The target is a DUF3303 domain-containing protein from the Terrabacteria group.

Target sequence: MLFHITHRHDESTCPLHDEELGNATFGTVLATLEANVDNVIGAWTDPAGHRVFFVVEASDATQILMGLWPIIPAGTADIVPVLDTAKMLAAREEKLKS

Starting minibinder: GDDDDDDDADRKRRTLTYMLKAMRAMSKILPDFYRRNGGSREELERDLRKLEAKFAAKIDAVLQSDGSDDLREFLLALAAL

Predicted complex (target, then binder):
């Protein structure tokens, strides 16, 4: 199942101000995600907004939380199940033809 | 020496504190996810127990460590637990 994830923190909680903590948190989050979710499709950072975006394939939200745990204490995560828009529209189009 | 041992113990304590903060945050996020996306109380409680059990294994690994390893490498080793 496909999930879109937004992690957000702020300047006061950002772990990157501490070299050791930054290396342990953001420096490990992709490896931790890969060890816990089925596939990491993409990861993107908005440094000015203190946001990180992920798209993953996973079985449930628990896998995602176990993947994100190194960065979760800095802020929050919004985990949203999503559908591939092109595939969804193509499937709808096929149904309408039959 | 004593200063090295104190630094290792402080690093271990800070790691455990950070992990407990993570568990508290995840315990708030998971109910919010089920509230938004629909799910039974049984499913939520099952997933909370699964989350707590997996995180307890990571905490036990930290408790068994001597705190001397580089924090990044230690957390990478925990990634698969």
């Amino acid at each position: 199942m496909l999930f879109h994830i937004t992690h957000r923190h702020d300047e006061s909680t950002c772990p990157l101000h501490d070299e050791e903590l930054g290396n342990a948190t953001f420096g490990t989050v992709l490896a931790t995600l890969e060890a816990n979710v089925d596939n990491v499709i993409g990861a993107w950072t908005d440094p000015a907004g203190h946001r990180v975006f992920f798209v993953v394939e996973a079985s449930d939200a628990t896998q995602i939380l176990m993947g994100l745990w190194p960065i979760i204490p800095a802020g929050t995560a919004d985990i949203v199940p999503v559908l591939d828009t092109a595939k969804m529209l193509a499937a709808r189009e096929e149904k309408l033809k039959s | 020496g004593d200063d090295d041992d104190d630094d290792d113990a402080d690093r271990k304590r800070r790691t455990l504190t950070y992990m407990l903060k993570a568990m508290r945050a995840m315990s708030k996020i998971l109910p919010d996810f089920y509230r938004r996306n629909g799910g039974s109380r049984e499913e939520l409680e099952r997933d909370l127990r699964k989350l707590e059990a997996k995180f307890a294994a990571k905490i036990d690994a930290v408790l068994q460590s001597d705190g001397s390893d580089d924090l990044r490498e230690f957390l990478l080793a925990l990634a698969a637990l």

All structures and binding effects here are computed estimates, still to be confirmed by experiment.

The way I see it, the first step, p.Ala22Met with p.Leu71Tyr, is a large predicted loss for binding. The binder's Ala22, in helix 1, sits against target Pro73, and its Leu71, in helix 3, against target Ala24. The bulkier replacements may not fit, but the variant cannot be placed reliably enough to tell.

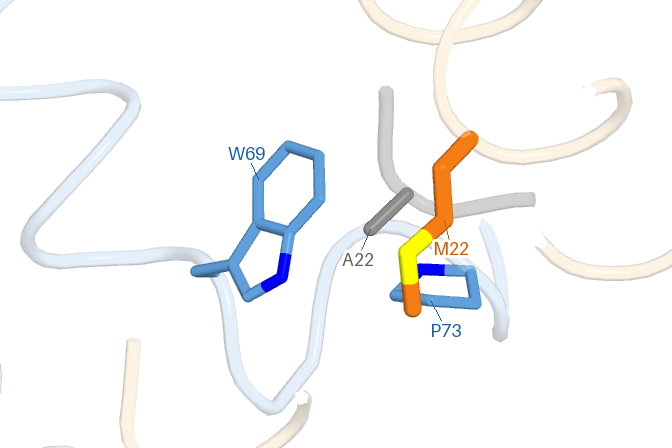
p.Ala22Met near target Trp69 and Pro73, with the old side chain gray, the new one orange and target residues blue. In every panel, a dashed line is a polar contact in that particular model; the text follows the consensus of the predictions, so the two can differ.

Combining p.Phe33Leu and p.Lys58Val sharply destabilizes the modelled complex. In the baseline, Phe33 in helix 1 nestles among target Phe3, Ala61, Ile79 and Pro81, while Lys58 in helix 2 lies along target Met66 and Trp69. Shorter side chains might fall short of these partners, though again no dependable pose emerges.

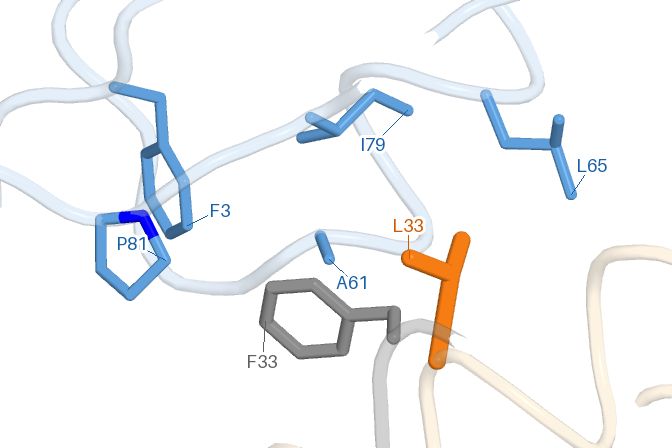
p.Phe33Leu with target Phe3, Ala61, Leu65, Ile79 and Pro81.

For p.Arg11Tyr with p.Met19Tyr, both in helix 1, the call is weaker predicted binding. Position 11 makes no lasting contact either way, and Tyr19 meets target Trp69 as methionine did. However, the binder's Lys58, Leu71 and Arg72 lose contacts, suggesting a subtle change in fit.

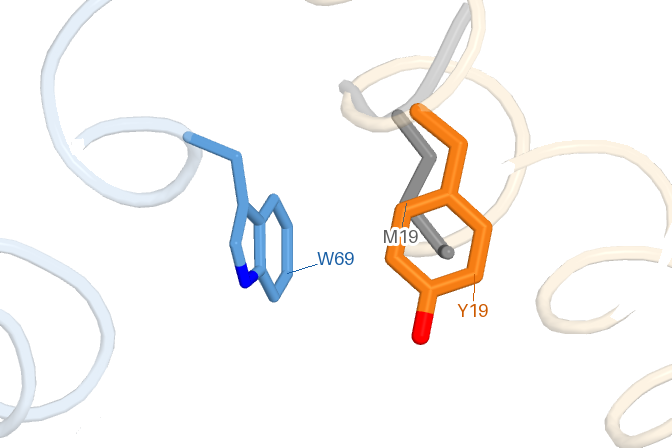
p.Met19Tyr beside target Trp69.

As a variant of the baseline, p.Asn37Trp with p.Leu76Val is expected to be a weaker binder. Trp37 in helix 1 keeps target Pro81 and adds Met1, while Val76 in helix 3 still touches target Thr28. These contacts don't explain the decline.

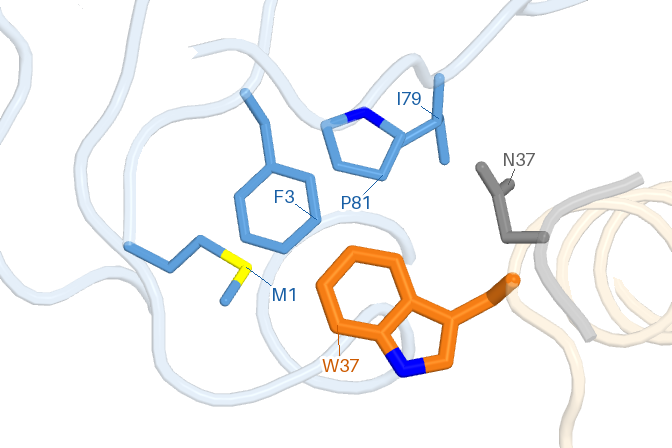
p.Asn37Trp with target Met1, Phe3, Ile79 and Pro81.

Modelling suggests that with p.Ala25Lys and p.Phe33Trp, the binder loses affinity. Lys25 in helix 1 adds hydrogen bonds to the target backbone at Pro73 and Gly75, and Trp33 adds one at Ile79. But Trp33 gives up target Pro81, and the binder's Ile29 and Leu51 lose target Ala77 and Leu65, respectively. The new bonds may not repay the disturbed packing.

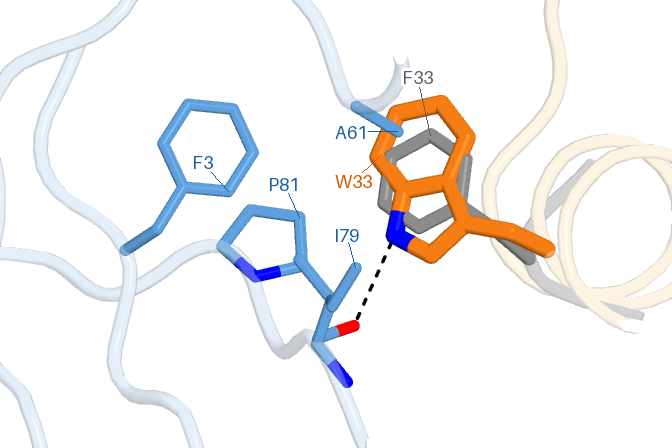
p.Phe33Trp with target Phe3, Ala61, Ile79 and Pro81.

After p.Met19Trp and p.Ala22Ser, the binder is predicted to show a steep drop in affinity. Trp19 stays on target Trp69, and Ser22 gains a hydrogen bond to that residue's backbone. Meanwhile, Phe55 in helix 2 loses Trp69, and Leu71 and Arg72 in helix 3 lose contacts too. Crowding around the target's tryptophan is a plausible cause.

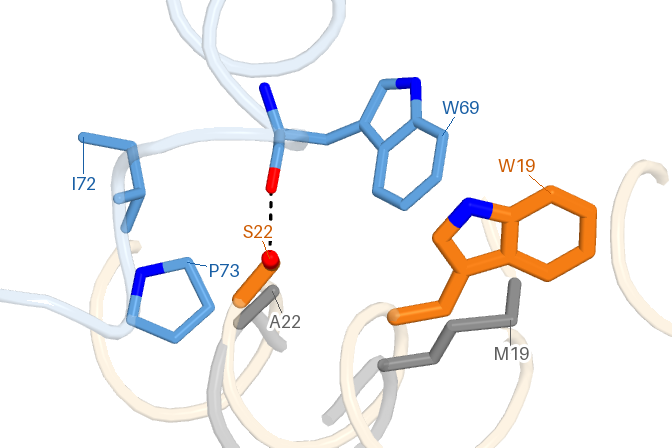
p.Ala22Ser and p.Met19Trp near target Trp69, Ile72 and Pro73.

I read p.Arg49Glu with p.Leu75Phe as a predicted gain for binding. Position 49 in helix 2 has no steady partner on the target before or after. Phe75 in helix 3 keeps leucine's partners, target Ala24 and Trp69, and the binder's Met26 picks up target Ile72. The broader ring may fill this nonpolar patch better, although the charge reversal could also contribute. Both mutations enter the baseline.

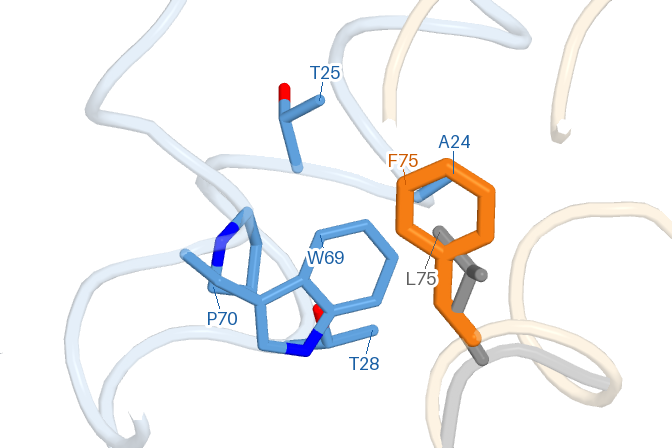
p.Leu75Phe with target Ala24, Thr25, Thr28, Trp69 and Pro70.

The computed outcome of p.Ala25Asp with p.Leu76Glu is a much less stable complex. Alanine only grazes target Ile72, and Asp25 does little more, also brushing Pro73. Glu76 loses leucine's contact with target Thr28, perhaps because a carboxylate prefers water to lying against threonine's methyl group.

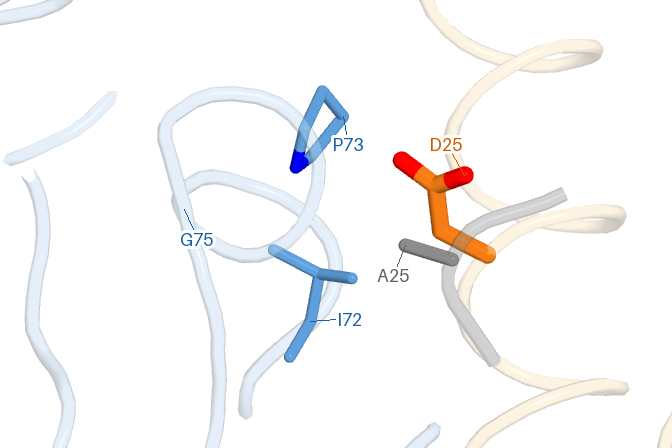
p.Ala25Asp near target Ile72, Pro73 and Gly75.

With p.Leu30Glu and p.Arg72Gln, the call is greatly weakened predicted binding. Leu30 in helix 1 rests on target Leu65, and the baseline's Arg72 lies against the target helix around Asn23. Burying a charge beside leucine would probably be costly, but without a trustworthy pose that remains a guess.

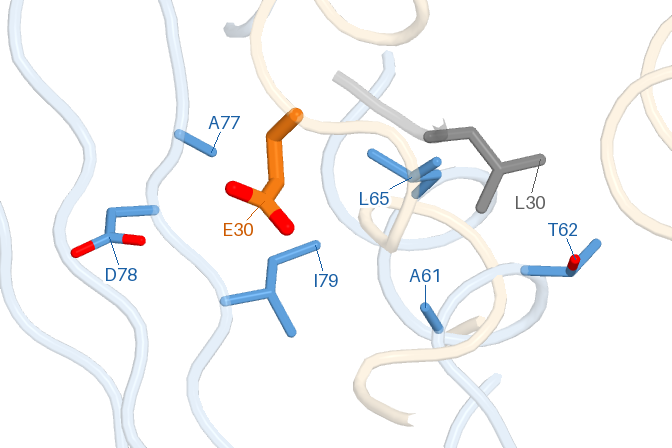
p.Leu30Glu, overlaid on the earlier design's pose, with target Ala61, Thr62, Leu65, Ala77, Asp78 and Ile79.

The variant carrying p.Ala25Asp and p.Pro31Ala is a stronger predicted binder than the baseline. Asp25 only skims target Ile72, Pro73 and Gly75, and position 31 makes no regular contact as either residue. Elsewhere, binder Arg11 gains a salt bridge to target Glu20, Lys21 a hydrogen bond to the target's Pro73 backbone, and Lys58 a contact with target Trp69.

Proline interrupts a helix's backbone hydrogen bonds, so removing it may let helix 1 settle better. The result also points to p.Leu76Glu as the likelier problem in the earlier Asp25 variant. Both new mutations are carried forward.

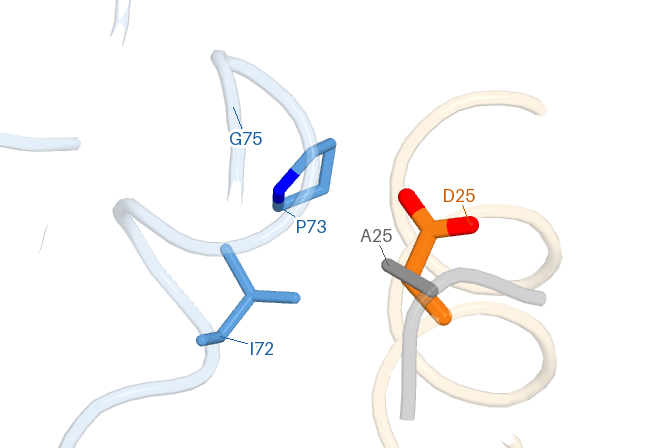
p.Ala25Asp alongside target Ile72, Pro73 and Gly75.

Modelling indicates that upon p.Phe55His and p.Arg72Lys, the binder loses much of its affinity. The baseline's Phe55 covers target Met66 and Trp69, and its Arg72 touches target Asn23. A smaller, more polar ring may suit that greasy surface poorly, but the variant's placement is too uncertain to show it.

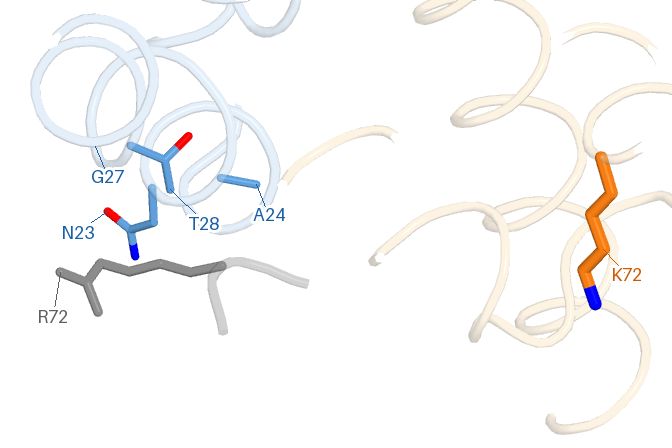
p.Arg72Lys, overlaid on the earlier design's pose, near target Asn23, Ala24, Gly27 and Thr28.

After p.Leu71Ala and p.Phe75Val, expect lower affinity than the baseline's. Ala71 no longer reaches target Glu20 or Ala24, and Val75 keeps Trp69 but drops Ala24 and Thr28. The binder's Leu78 and Ala79 also lose interactions. Helix 3 appears to need enough bulk to reach across the interface.

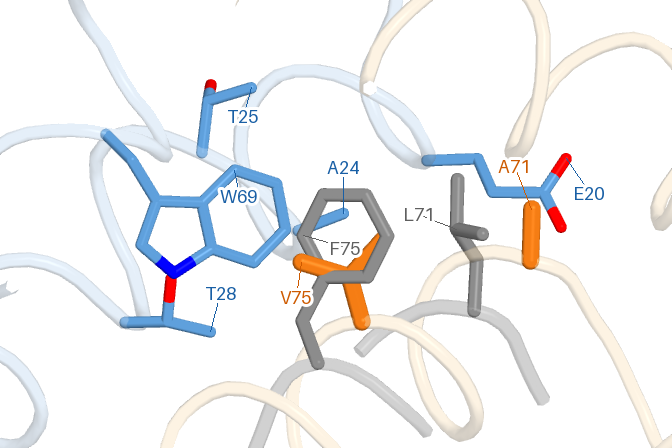
p.Phe75Val and p.Leu71Ala with target Glu20, Ala24, Thr25, Thr28 and Trp69.

To my eye, p.Tyr18Phe with p.Met19Leu is a major predicted loss for binding. In helix 1, Phe18 still contacts target Thr25, Trp69, Pro70 and Pro73, and Leu19 still meets Trp69. Missing is the tyrosine hydroxyl's hydrogen bond to the Pro70 backbone. That bond may be an important anchor, though p.Met19Leu could share responsibility.

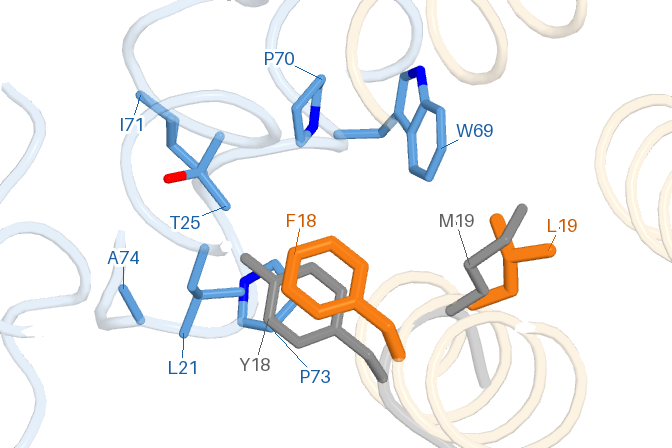
p.Tyr18Phe and p.Met19Leu with target Leu21, Thr25, Trp69, Pro70, Ile71, Pro73 and Ala74.

Pairing p.Phe33Ile with p.Leu71Phe strongly destabilizes the computed complex. Phe71 adds target Leu21, but Ile33 holds only Ile79, abandoning Phe3, Ala61 and Pro81. Binder Asn37 loses Pro81 too. Together with the leucine and tryptophan variants, this suggests that the pocket at position 33 is well matched to phenylalanine.

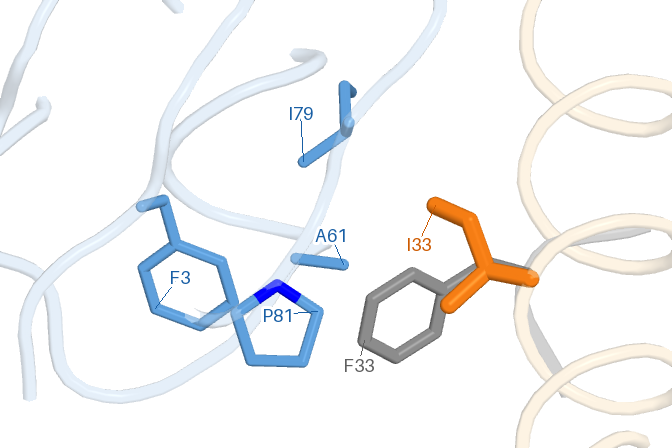
p.Phe33Ile with target Phe3, Ala61, Ile79 and Pro81.

For p.Asn37Glu with p.Phe55Leu, the prediction is far weaker binding. Glu37 stays on target Pro81, whereas Leu55 leaves Trp69 and hardly reaches Met66. The binder's Arg11 salt bridge and some Tyr18 packing also disappear. As with histidine, the smaller side chain seems a poor substitute for the phenyl ring.

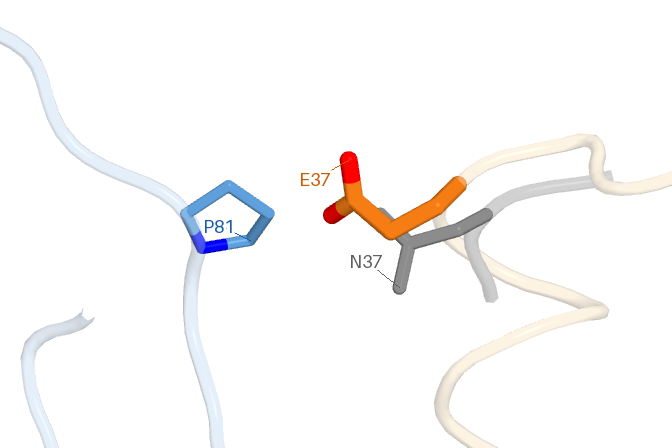
p.Asn37Glu beside target Pro81.

The p.Leu51Ala and p.Ala79Pro variant is modelled as a much weaker binder. In helix 2, Ala51 only grazes target Thr62 and Met66, which leucine covered. At the end of helix 3, Pro79 loses the contact with target Thr32 and the backbone hydrogen bond to Asn36. A cavity and a distorted helix could both contribute.

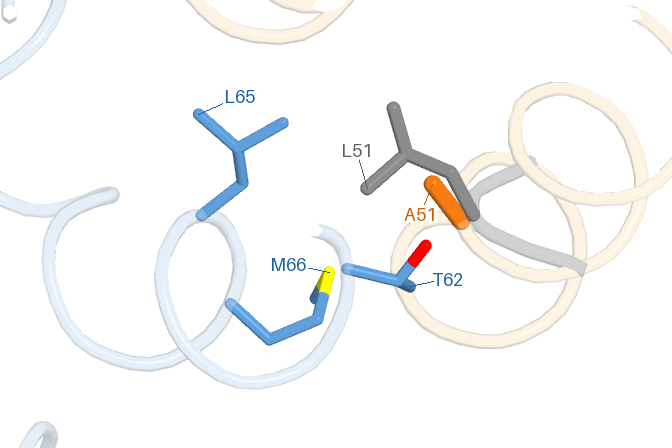
p.Leu51Ala with target Thr62, Leu65 and Met66.

Modelling suggests that with p.Lys21Val and p.Lys58Tyr, the binder roughly retains its affinity. Val21 in helix 1 touches target Pro73 without lysine's hydrogen bond, and Tyr58 keeps target Met66 and Trp69. Binder Phe75 and Ala79 lose interactions, so small effects may be cancelling. The baseline stays as it was.

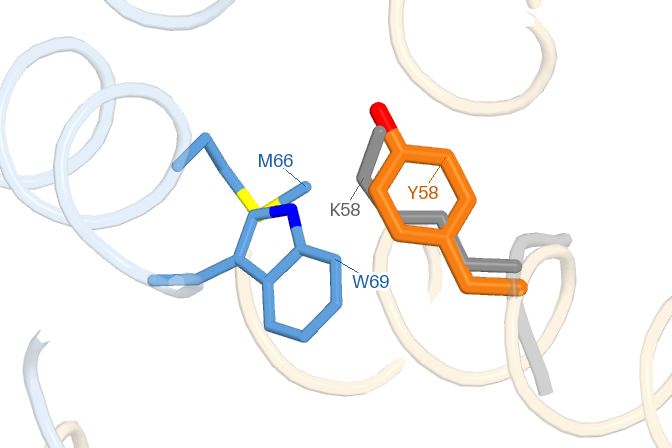
p.Lys58Tyr with target Met66 and Trp69.

The best design carries p.Ala25Asp, p.Pro31Ala, p.Arg49Glu and p.Leu75Phe. It has a confidently modelled interface and is predicted to bind far better than the starting design.

Final sequence: GDDDDDDDADRKRRTLTYMLKAMRDMSKILADFYRRNGGSREELERDLEKLEAKFAAKIDAVLQSDGSDDLREFFLALAAL

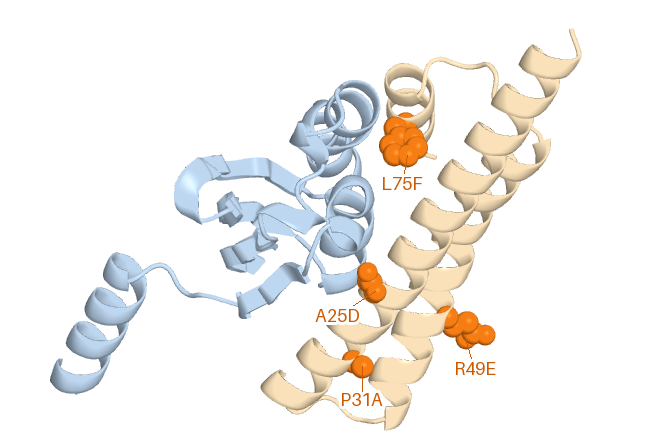
The final complex, with the target pale blue, the binder pale orange and the changed side chains as orange spheres.

The predictions favor a binder that surrounds target Trp69 and its neighbors with well-fitted nonpolar side chains. That means Met19, Met26, Phe55, Phe75 and Leu78 around the tryptophan, Ile29 and Leu30 on target Leu65, and Leu51 on target Thr62 and Met66. Binder Phe33 fills the pocket at target Phe3, Ala61, Ile79 and Pro81, while Leu71 and Leu76 hold helix 3 against target Ala24 and Thr28.

Among polar features, they favor keeping the binder's Tyr18 hydroxyl on the target's Pro70 backbone and Arg72 against target Asn23. Binder Arg11, Arg36 and Lys50 supply positive partners for target Glu20, Asp78 and Asp60. Small alanines suit positions 22 and 79, whereas 21 and 58 seem more forgiving.

Because the mutations came in pairs, these preferences are inferences. Still, the models argue against shrinking the hydrophobic anchors, putting acids at 30 or 76, crowding position 19 with aromatic rings, and placing proline in the binding helices. Extra contacts offer no assurance of better predicted binding, especially when the surrounding packing suffers.